The target is a PPOX class F420-dependent oxidoreductase from an unclassified Streptomyces.

Target sequence: MMPEEVRRSRYISLTTFRKNGTGVPTPVWHAVEGDQLFVLSRDDAWKIKRLRNDPRVEVAVCDLRGNVAEGAERYAGTGRLVEGEELSRIRRMLYRKYTWQYWLTDVPAMIFRRGKRPHAGIVVTL

Starting binder sequence: DEKLDDMMSMFDLNFDKDNAEEYYDFYKSLYKIVKEKYKKSGDEELKEMVEMIEVILSILEKIMN

Backbone model:
Amino acid sequence: MMPEEVRRSRYISLTTFRKNGTGVPTPVWHAVEGDQLFVLSRDDAWKIKRLRNDPRVEVAVCDLRGNVAEGAERYAGTGRLVEGEELSRIRRMLYRKYTWQYWLTDVPAMIFRRGKRPHAGIVVTL
Amino acid sequence: DEKLDDMMSMFDLNFDKDNAEEYYDFYKSLYKIVKEKYKKSGDEELKEMVEMIEVILSILEKIMN
Repeated sequence: MMPEEVRRSRYISLTTFRKNGTGVPTPVWHAVEGDQLFVLSRDDAWKIKRLRNDPRVEVAVCDLRGNVAEGAERYAGTGRLVEGEELSRIRRMLYRKYTWQYWLTDVPAMIFRRGKRPHAGIVVTL
Repeated sequence: DEKLDDMMSMFDLNFDKDNAEEYYDFYKSLYKIVKEKYKKSGDEELKEMVEMIEVILSILEKIMN
């Protein structure tokens, strides 16, 4: 089941794992629908490479900088990479939640003629 | 740097050493404007925007240095 604190939080720390088992926590933008959590990422990010090898994840509530409060609950789960229509749906959810934040990054990319990189979608089940 | 790349992916950023200075100048200018607007209004959304720009600038400084 999806914890209420995760559903309500603006940011979460998503931990993905290296081949040697080391967890790498990073803050992510997320959306919750039903009992699933959705993350949008550039498809060339290290977290995507880690998920291709090991689908395990951990989730905790964090701030914008990725700081997790001492004693905070950590939730184990799995992450599934998605493409196509599922990815398009995730993109729409995230753009609806983080409206001005995406504008803040997209506008300078357009000015400096840097195209947007392809995305990967992550579906997390806790 | 693996962790730096993961942080950039949160904001859908693709900075590198070749373009970092242009982005830095842009966000530094924007920072001044948004921070001034926040000082005048106290708007919580502007506060969040200031904080996000600060994180972006810190990422860019790491790339440039």

All structures here are computed, and each effect on binding is a prediction that no experiment has tested.

## Round 1: Y23M

Y23, in the binder's second helix, rests against the target's P108 and F112. What happens when a flexible methionine replaces its ring?

Result: Y23M underperforms in silico. M23 still touches P108 and F112, so the difference may lie in the fit, since a flat aromatic ring tends to sit well against proline and phenylalanine. The starting design remains the parent sequence, on which the next mutation is made.

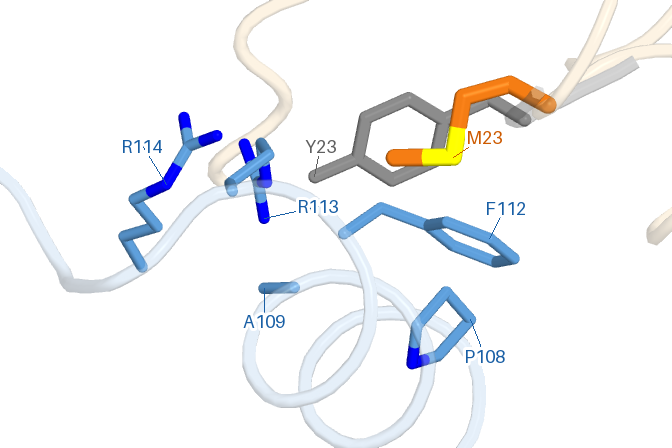
Y23M near the target's P108 and F112, with the old side chain in gray, the new one in orange and target residues in blue. Throughout, dashed lines are the polar contacts of just the one model drawn; only those that persist from model to model count as bonds in the text.

## Round 2: Y27I

One turn along the same helix, Y27 lies against the target's L104 and P108 and hydrogen-bonds to the L104 backbone. How does isoleucine compare?

Result: Predicted affinity falls, and Y27 stays. I27 makes no lasting contact with the target. Isoleucine is hydrophobic, but it has no hydroxyl to offer the backbone and is probably too short to span the gap.

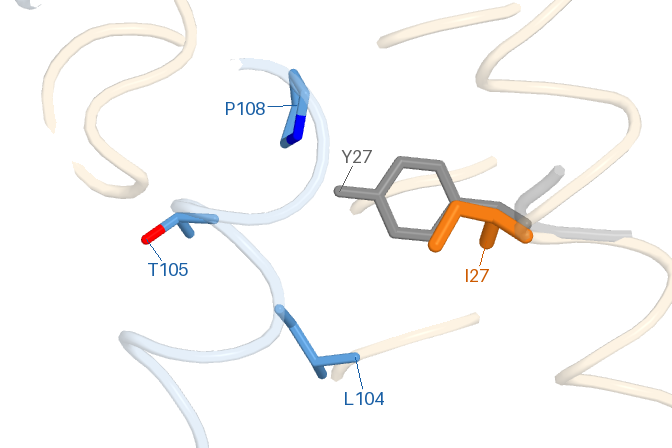
Y27I beside the target's L104, T105 and P108.

## Round 3: N14Q

N14, in the loop after the binder's first helix, leans on the target's R117. What does lengthening this amide side chain by one carbon do?

Result: Predicted binding is about the same, so the parent sequence stands. Q14 touches the target's A109 and hydrogen-bonds to the backbone of R117, apparently trading the old contact for an arrangement of similar worth.

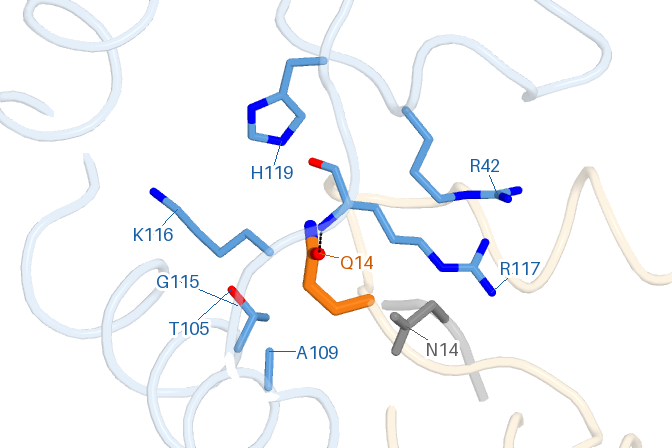
N14Q among target residues including A109, G115 and R117.

## Round 4: E22V

The binder's E22, in the second helix, sits against the target's F112. Does it matter if nonpolar valine faces that ring instead?

Result: E22V makes little difference in silico and is set aside. V22 touches F112 as the glutamate does, which suggests that this contact does not depend on charge and gains little from a small hydrophobic side chain.

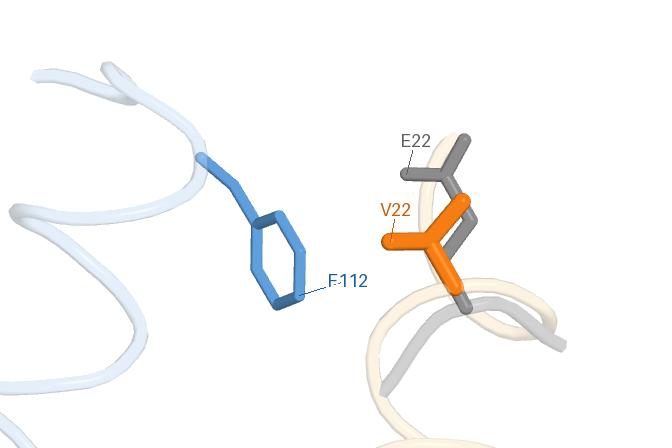
E22V next to the target's F112.

## Round 5: N14M

Back in the binder's loop, N14 presents a polar side chain to the target's R117. How does a longer, nonpolar methionine fare?

Result: Predicted affinity holds roughly steady, and N14 is retained. M14 lies along the target's K116 and R117. Lysine and arginine have hydrocarbon stems beneath their charged tips, which may explain why either a polar or a nonpolar neighbor is acceptable.

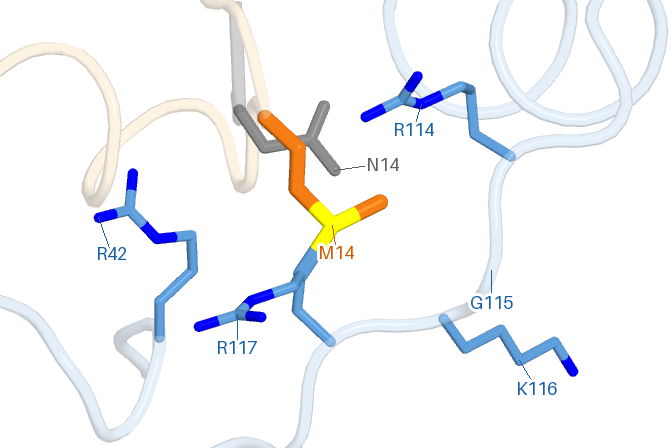
N14M with the target's R114, G115, K116 and R117.

## Round 6: S9D

S9, in the binder's first helix, hydrogen-bonds to the target's K47. What follows when aspartate puts a negative charge here?

Result: The design is predicted to bind better, and S9D enters the parent sequence. D9 forms salt bridges with the target's K47 and R42, and hydrogen-bonds to S41 and the R42 backbone. A compact carboxylate seems well matched to this polar, positively charged site. Contacts shift elsewhere too, with the binder's N14 gaining a hydrogen bond to the target's G115 backbone.

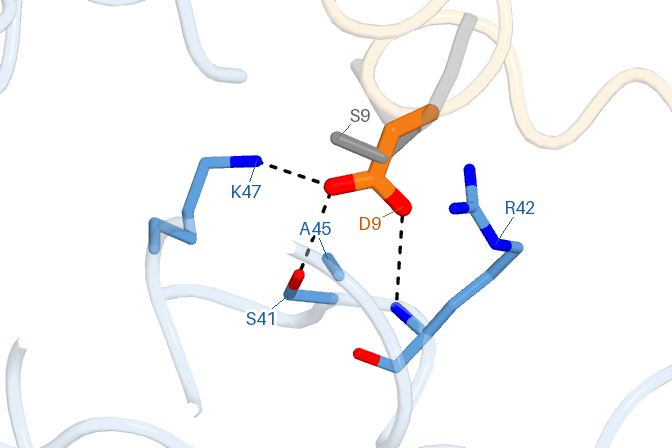
S9D with the target's S41, R42, A45 and K47.

## Round 7: M10Y

Next door, the binder's M10 nestles against the target's Y11, P27, V28 and W29. What does tyrosine do on this largely hydrophobic patch?

Result: M10Y outperforms the parent sequence in silico and is carried forward with S9D. Y10 keeps those neighbors and adds a hydrogen bond to the backbone of the target's L64. Its broad ring likely suits the aromatic and proline surfaces, and the new bond may supplement that packing.

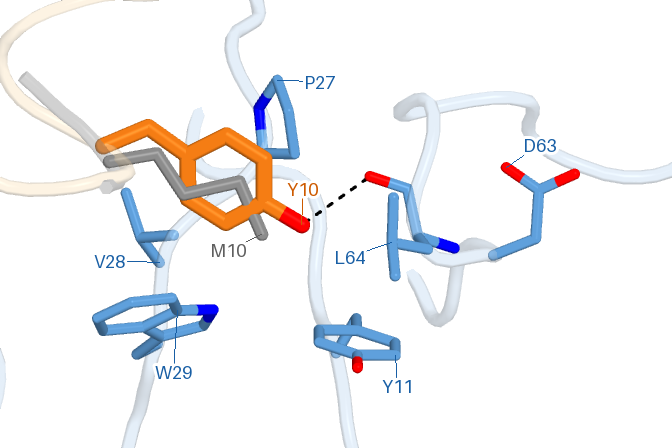
M10Y amid the target's Y11, P27, V28, W29 and L64.

## Round 8: M52F

In the binder's third helix, M52 contacts the target's W29, Q101 and L104. How does a bulkier, aromatic phenylalanine affect the prediction?

Result: The mutation is expected neither to help nor to hurt, and M52 stays. F52 keeps the old partners and also reaches the target's W100 and T105. Meanwhile, the binder's D5 and D6 lose hydrogen bonds to the target backbone, which might offset the wider packing.

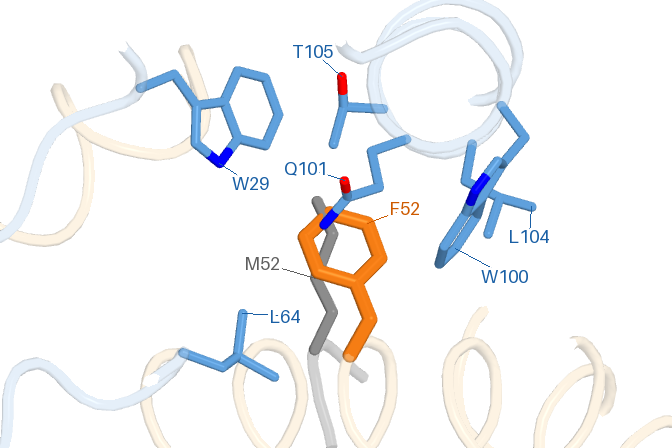
M52F near the target's W29, W100, Q101, L104 and T105.

## Round 9: D9Y

The binder's D9 now pairs with the target's K47, hydrogen-bonds to S41 and the R42 backbone, and touches A45. What if tyrosine takes this position?

Result: Predicted affinity falls sharply, so the parent sequence keeps D9. Y9 rests on the target's R42 and A45, but the salt bridge and hydrogen bonds are gone, and the binder's D5 also loses its salt bridge to R42. Packing by a large neutral ring appears a poor substitute at this charged site.

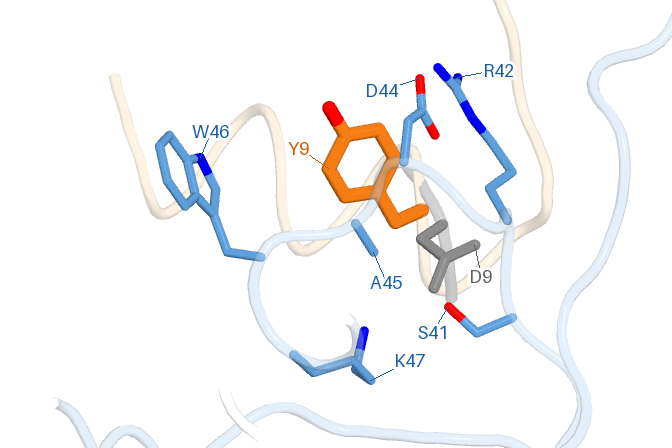
D9Y beside the target's S41, R42, A45 and K47.

## Round 10: E2Q

Near the start of the first helix, the binder's E2 forms salt bridges with the target's R18 and R50 and touches W46. What comes of keeping its shape but removing its charge?

Result: E2Q performs about as well as the parent sequence in silico and is not adopted. Q2 hydrogen-bonds to both arginines and still meets W46. A neutral polar partner seems sufficient, perhaps because water weakens salt bridges at a helix end.

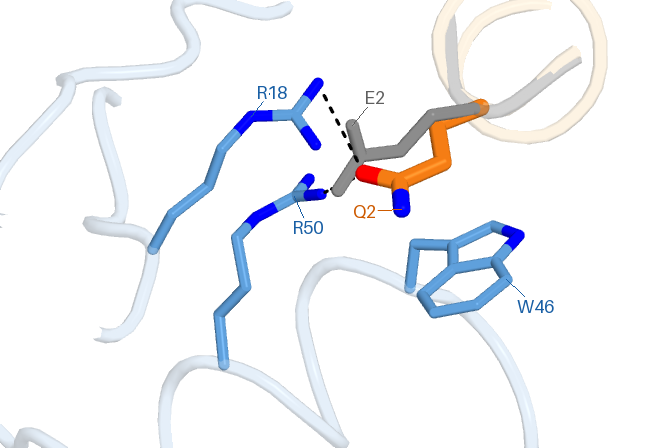
E2Q with the target's R18, W46 and R50.

## Round 11: Y10K

The binder's Y10 covers the target's Y11, P27, V28 and W29 and hydrogen-bonds to the L64 backbone. How does lysine, long and positively charged, behave in its place?

Result: The design is predicted to bind far worse, and Y10 stays. K10 loses contact with Y11, yet retains the other neighbors and even the bond to L64. That bond alone is evidently not enough. The likely costs are the missing ring surface and a charge placed among hydrophobic residues.

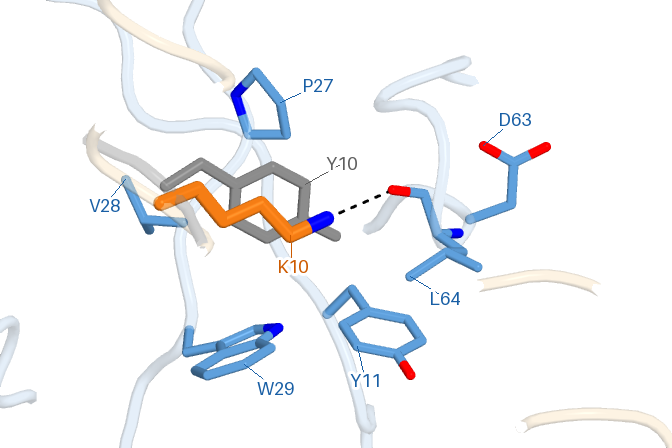
Y10K against the target's Y11, P27, V28, W29 and L64.

## Round 12: D6E

D6, in the binder's first helix, touches the target's T26, forms salt bridges with K47 and R50, and hydrogen-bonds to the K47 backbone. What happens when glutamate carries the same charge one carbon farther out?

Result: Predicted affinity rises, and the parent sequence becomes D6E+S9D+M10Y. E6 keeps the T26 contact and the R50 salt bridge, gives up the links to K47, and now lies against the target's W46. Packing of the longer side chain on tryptophan may be the benefit, though with polar contacts also lost, the explanation is uncertain.

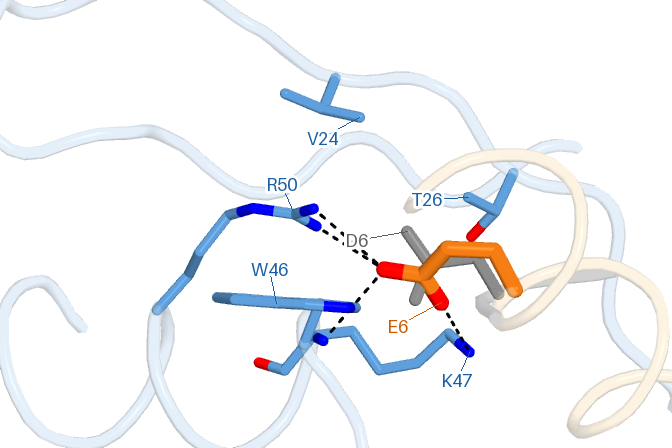
D6E near the target's T26, W46, K47 and R50.

## Round 13: Y10D

In this parent sequence, the binder's Y10 contacts the target's Y11, P27, V28, W29 and L64, and still bonds to the L64 backbone. What does another acidic residue in the first helix do here?

Result: Y10D is expected to hurt greatly and is discarded. D10 reaches only P27, and the neighboring binder residue D9 loses its hold on the target's S41. Aspartate is probably too short to cover the patch, and its charge is costly to remove from water.

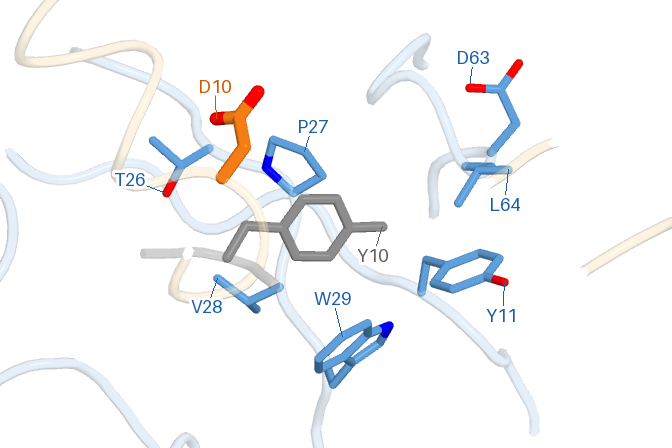
Y10D with the target's Y11, P27, V28, W29 and L64.

## Round 14: K62Q

K62, near the end of the binder's third helix, has no persistent contact with the target. Does exchanging its positive charge for a neutral amide matter?

Result: Predicted binding is essentially unchanged, and K62 remains. Q62 also stays clear of the target, so the position presumably lies too far from the interface for this change to count.

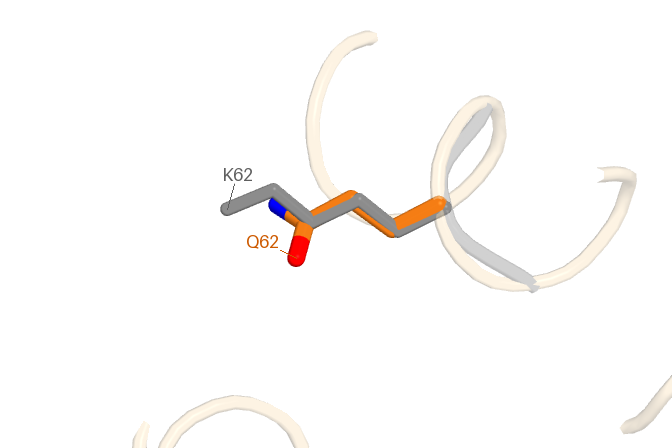
K62Q, with no target residue near enough to be drawn.

## Round 15: E51D

Earlier in that helix, the binder's E51 touches the target's L64 and forms a salt bridge with R65. What is the effect of shortening it to aspartate?

Result: The two designs are about level in silico, so E51 stays. D51 keeps the salt bridge and drops the L64 contact, which suggests that this bit of packing contributes little.

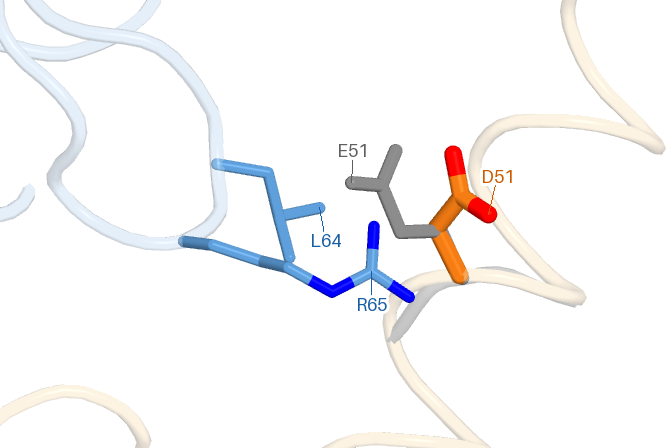
E51D beside the target's L64 and R65.

## Round 16: D9E

The binder's D9 sits against the target's S41 and A45, hydrogen-bonds to S41 and the R42 backbone, and pairs with K47. How does lengthening aspartate to glutamate play out at this position?

Result: D9E underperforms by a wide margin in silico, and D9 is kept. E9 makes all the same interactions, so its contacts do not explain the drop. One possibility is that fitting the extra carbon strains the side chain or nudges the helix, since the binder's D5 and E6 both lose their packing against the target's W46.

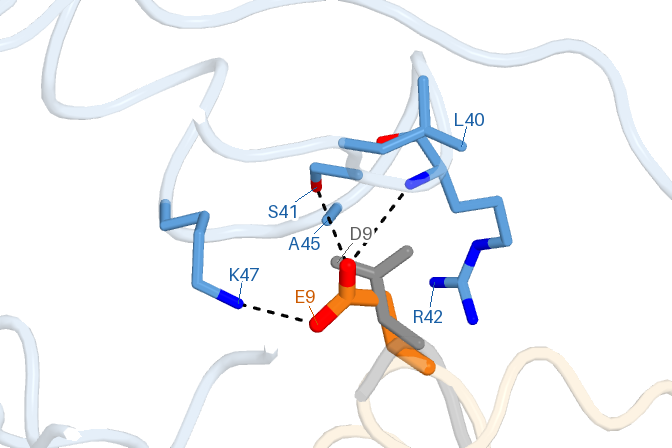
D9E among the target's S41, R42, A45 and K47.

## Round 17: N19E

N19, in the binder's second helix, only grazes the target's R114. What happens with a glutamate next to that arginine?

Result: The design is predicted to bind worse, and N19 stays. E19 lies against R114 and forms a salt bridge with it, so the contacts give no clear reason for the loss. In general, a new charge pair need not repay the cost of ordering flexible side chains and displacing their water.

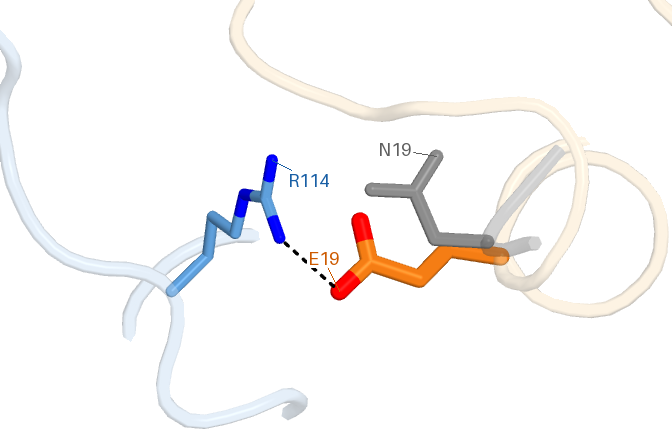
N19E next to the target's R114.

## Round 18: N14A

The binder's loop residue N14 now hydrogen-bonds to the target's G115 backbone and rests on R117. What does trimming it to alanine do?

Result: Predicted affinity falls, leaving the parent sequence as it is. A14 merely brushes the target's R114 and G115. Glutamine and methionine, both tolerated in an earlier parent sequence, still engage R117, so enough length to reach that residue may matter more than the amide itself.

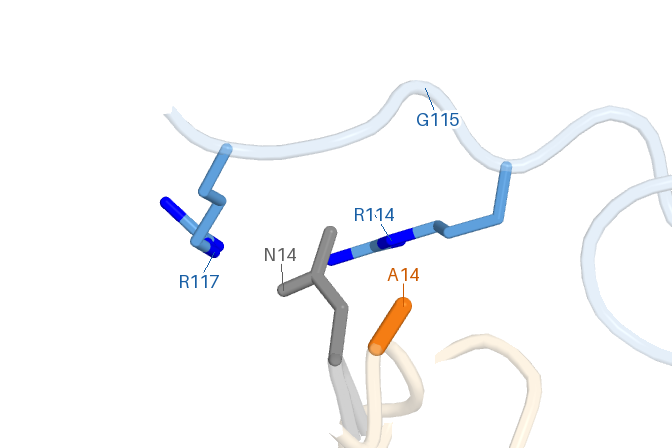
N14A with the target's R114, G115 and R117.

## The final design

The best design overall is D6E+S9D+M10Y, which is predicted to bind far better than the starting design and has a confidently modeled interface.

Final binder sequence: DEKLDEMMDYFDLNFDKDNAEEYYDFYKSLYKIVKEKYKKSGDEELKEMVEMIEVILSILEKIMN

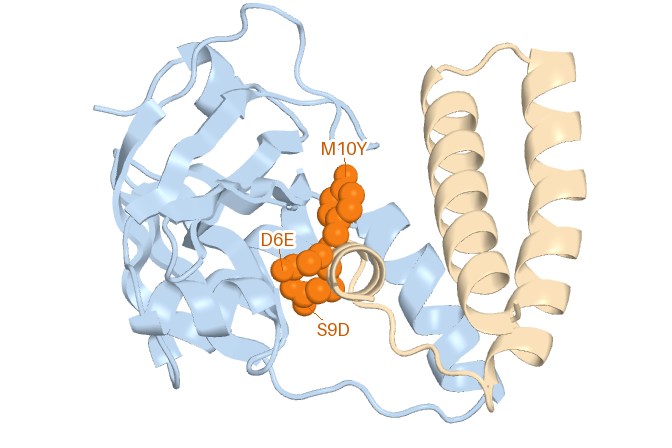
The final complex, with the target in pale blue, the binder in pale orange and the side chains of D6E+S9D+M10Y as orange spheres.

The predictions favor an acidic first helix on the binder, with side chains of the proper length. Position 9 does best with aspartate, facing the target's S41, R42 and K47, while position 6 prefers glutamate, which reaches the target's W46 and R50. Position 10 favors tyrosine, a large uncharged ring over the target's Y11, P27, V28 and W29.

Beyond that helix, the models favor keeping the binder's Y23 and Y27 against the target's L104, P108 and F112, and a side chain at position 14 that reaches the target's R117. Binder positions 2, 22, 51, 52 and 62 accept the mutations tried without a clear gain.

The largest predicted penalties come from lysine or aspartate at binder position 10, and from enlarging position 9 to tyrosine or even glutamate. The predictions also discourage removing the rings at positions 23 and 27, shrinking position 14 to alanine, and placing glutamate at position 19.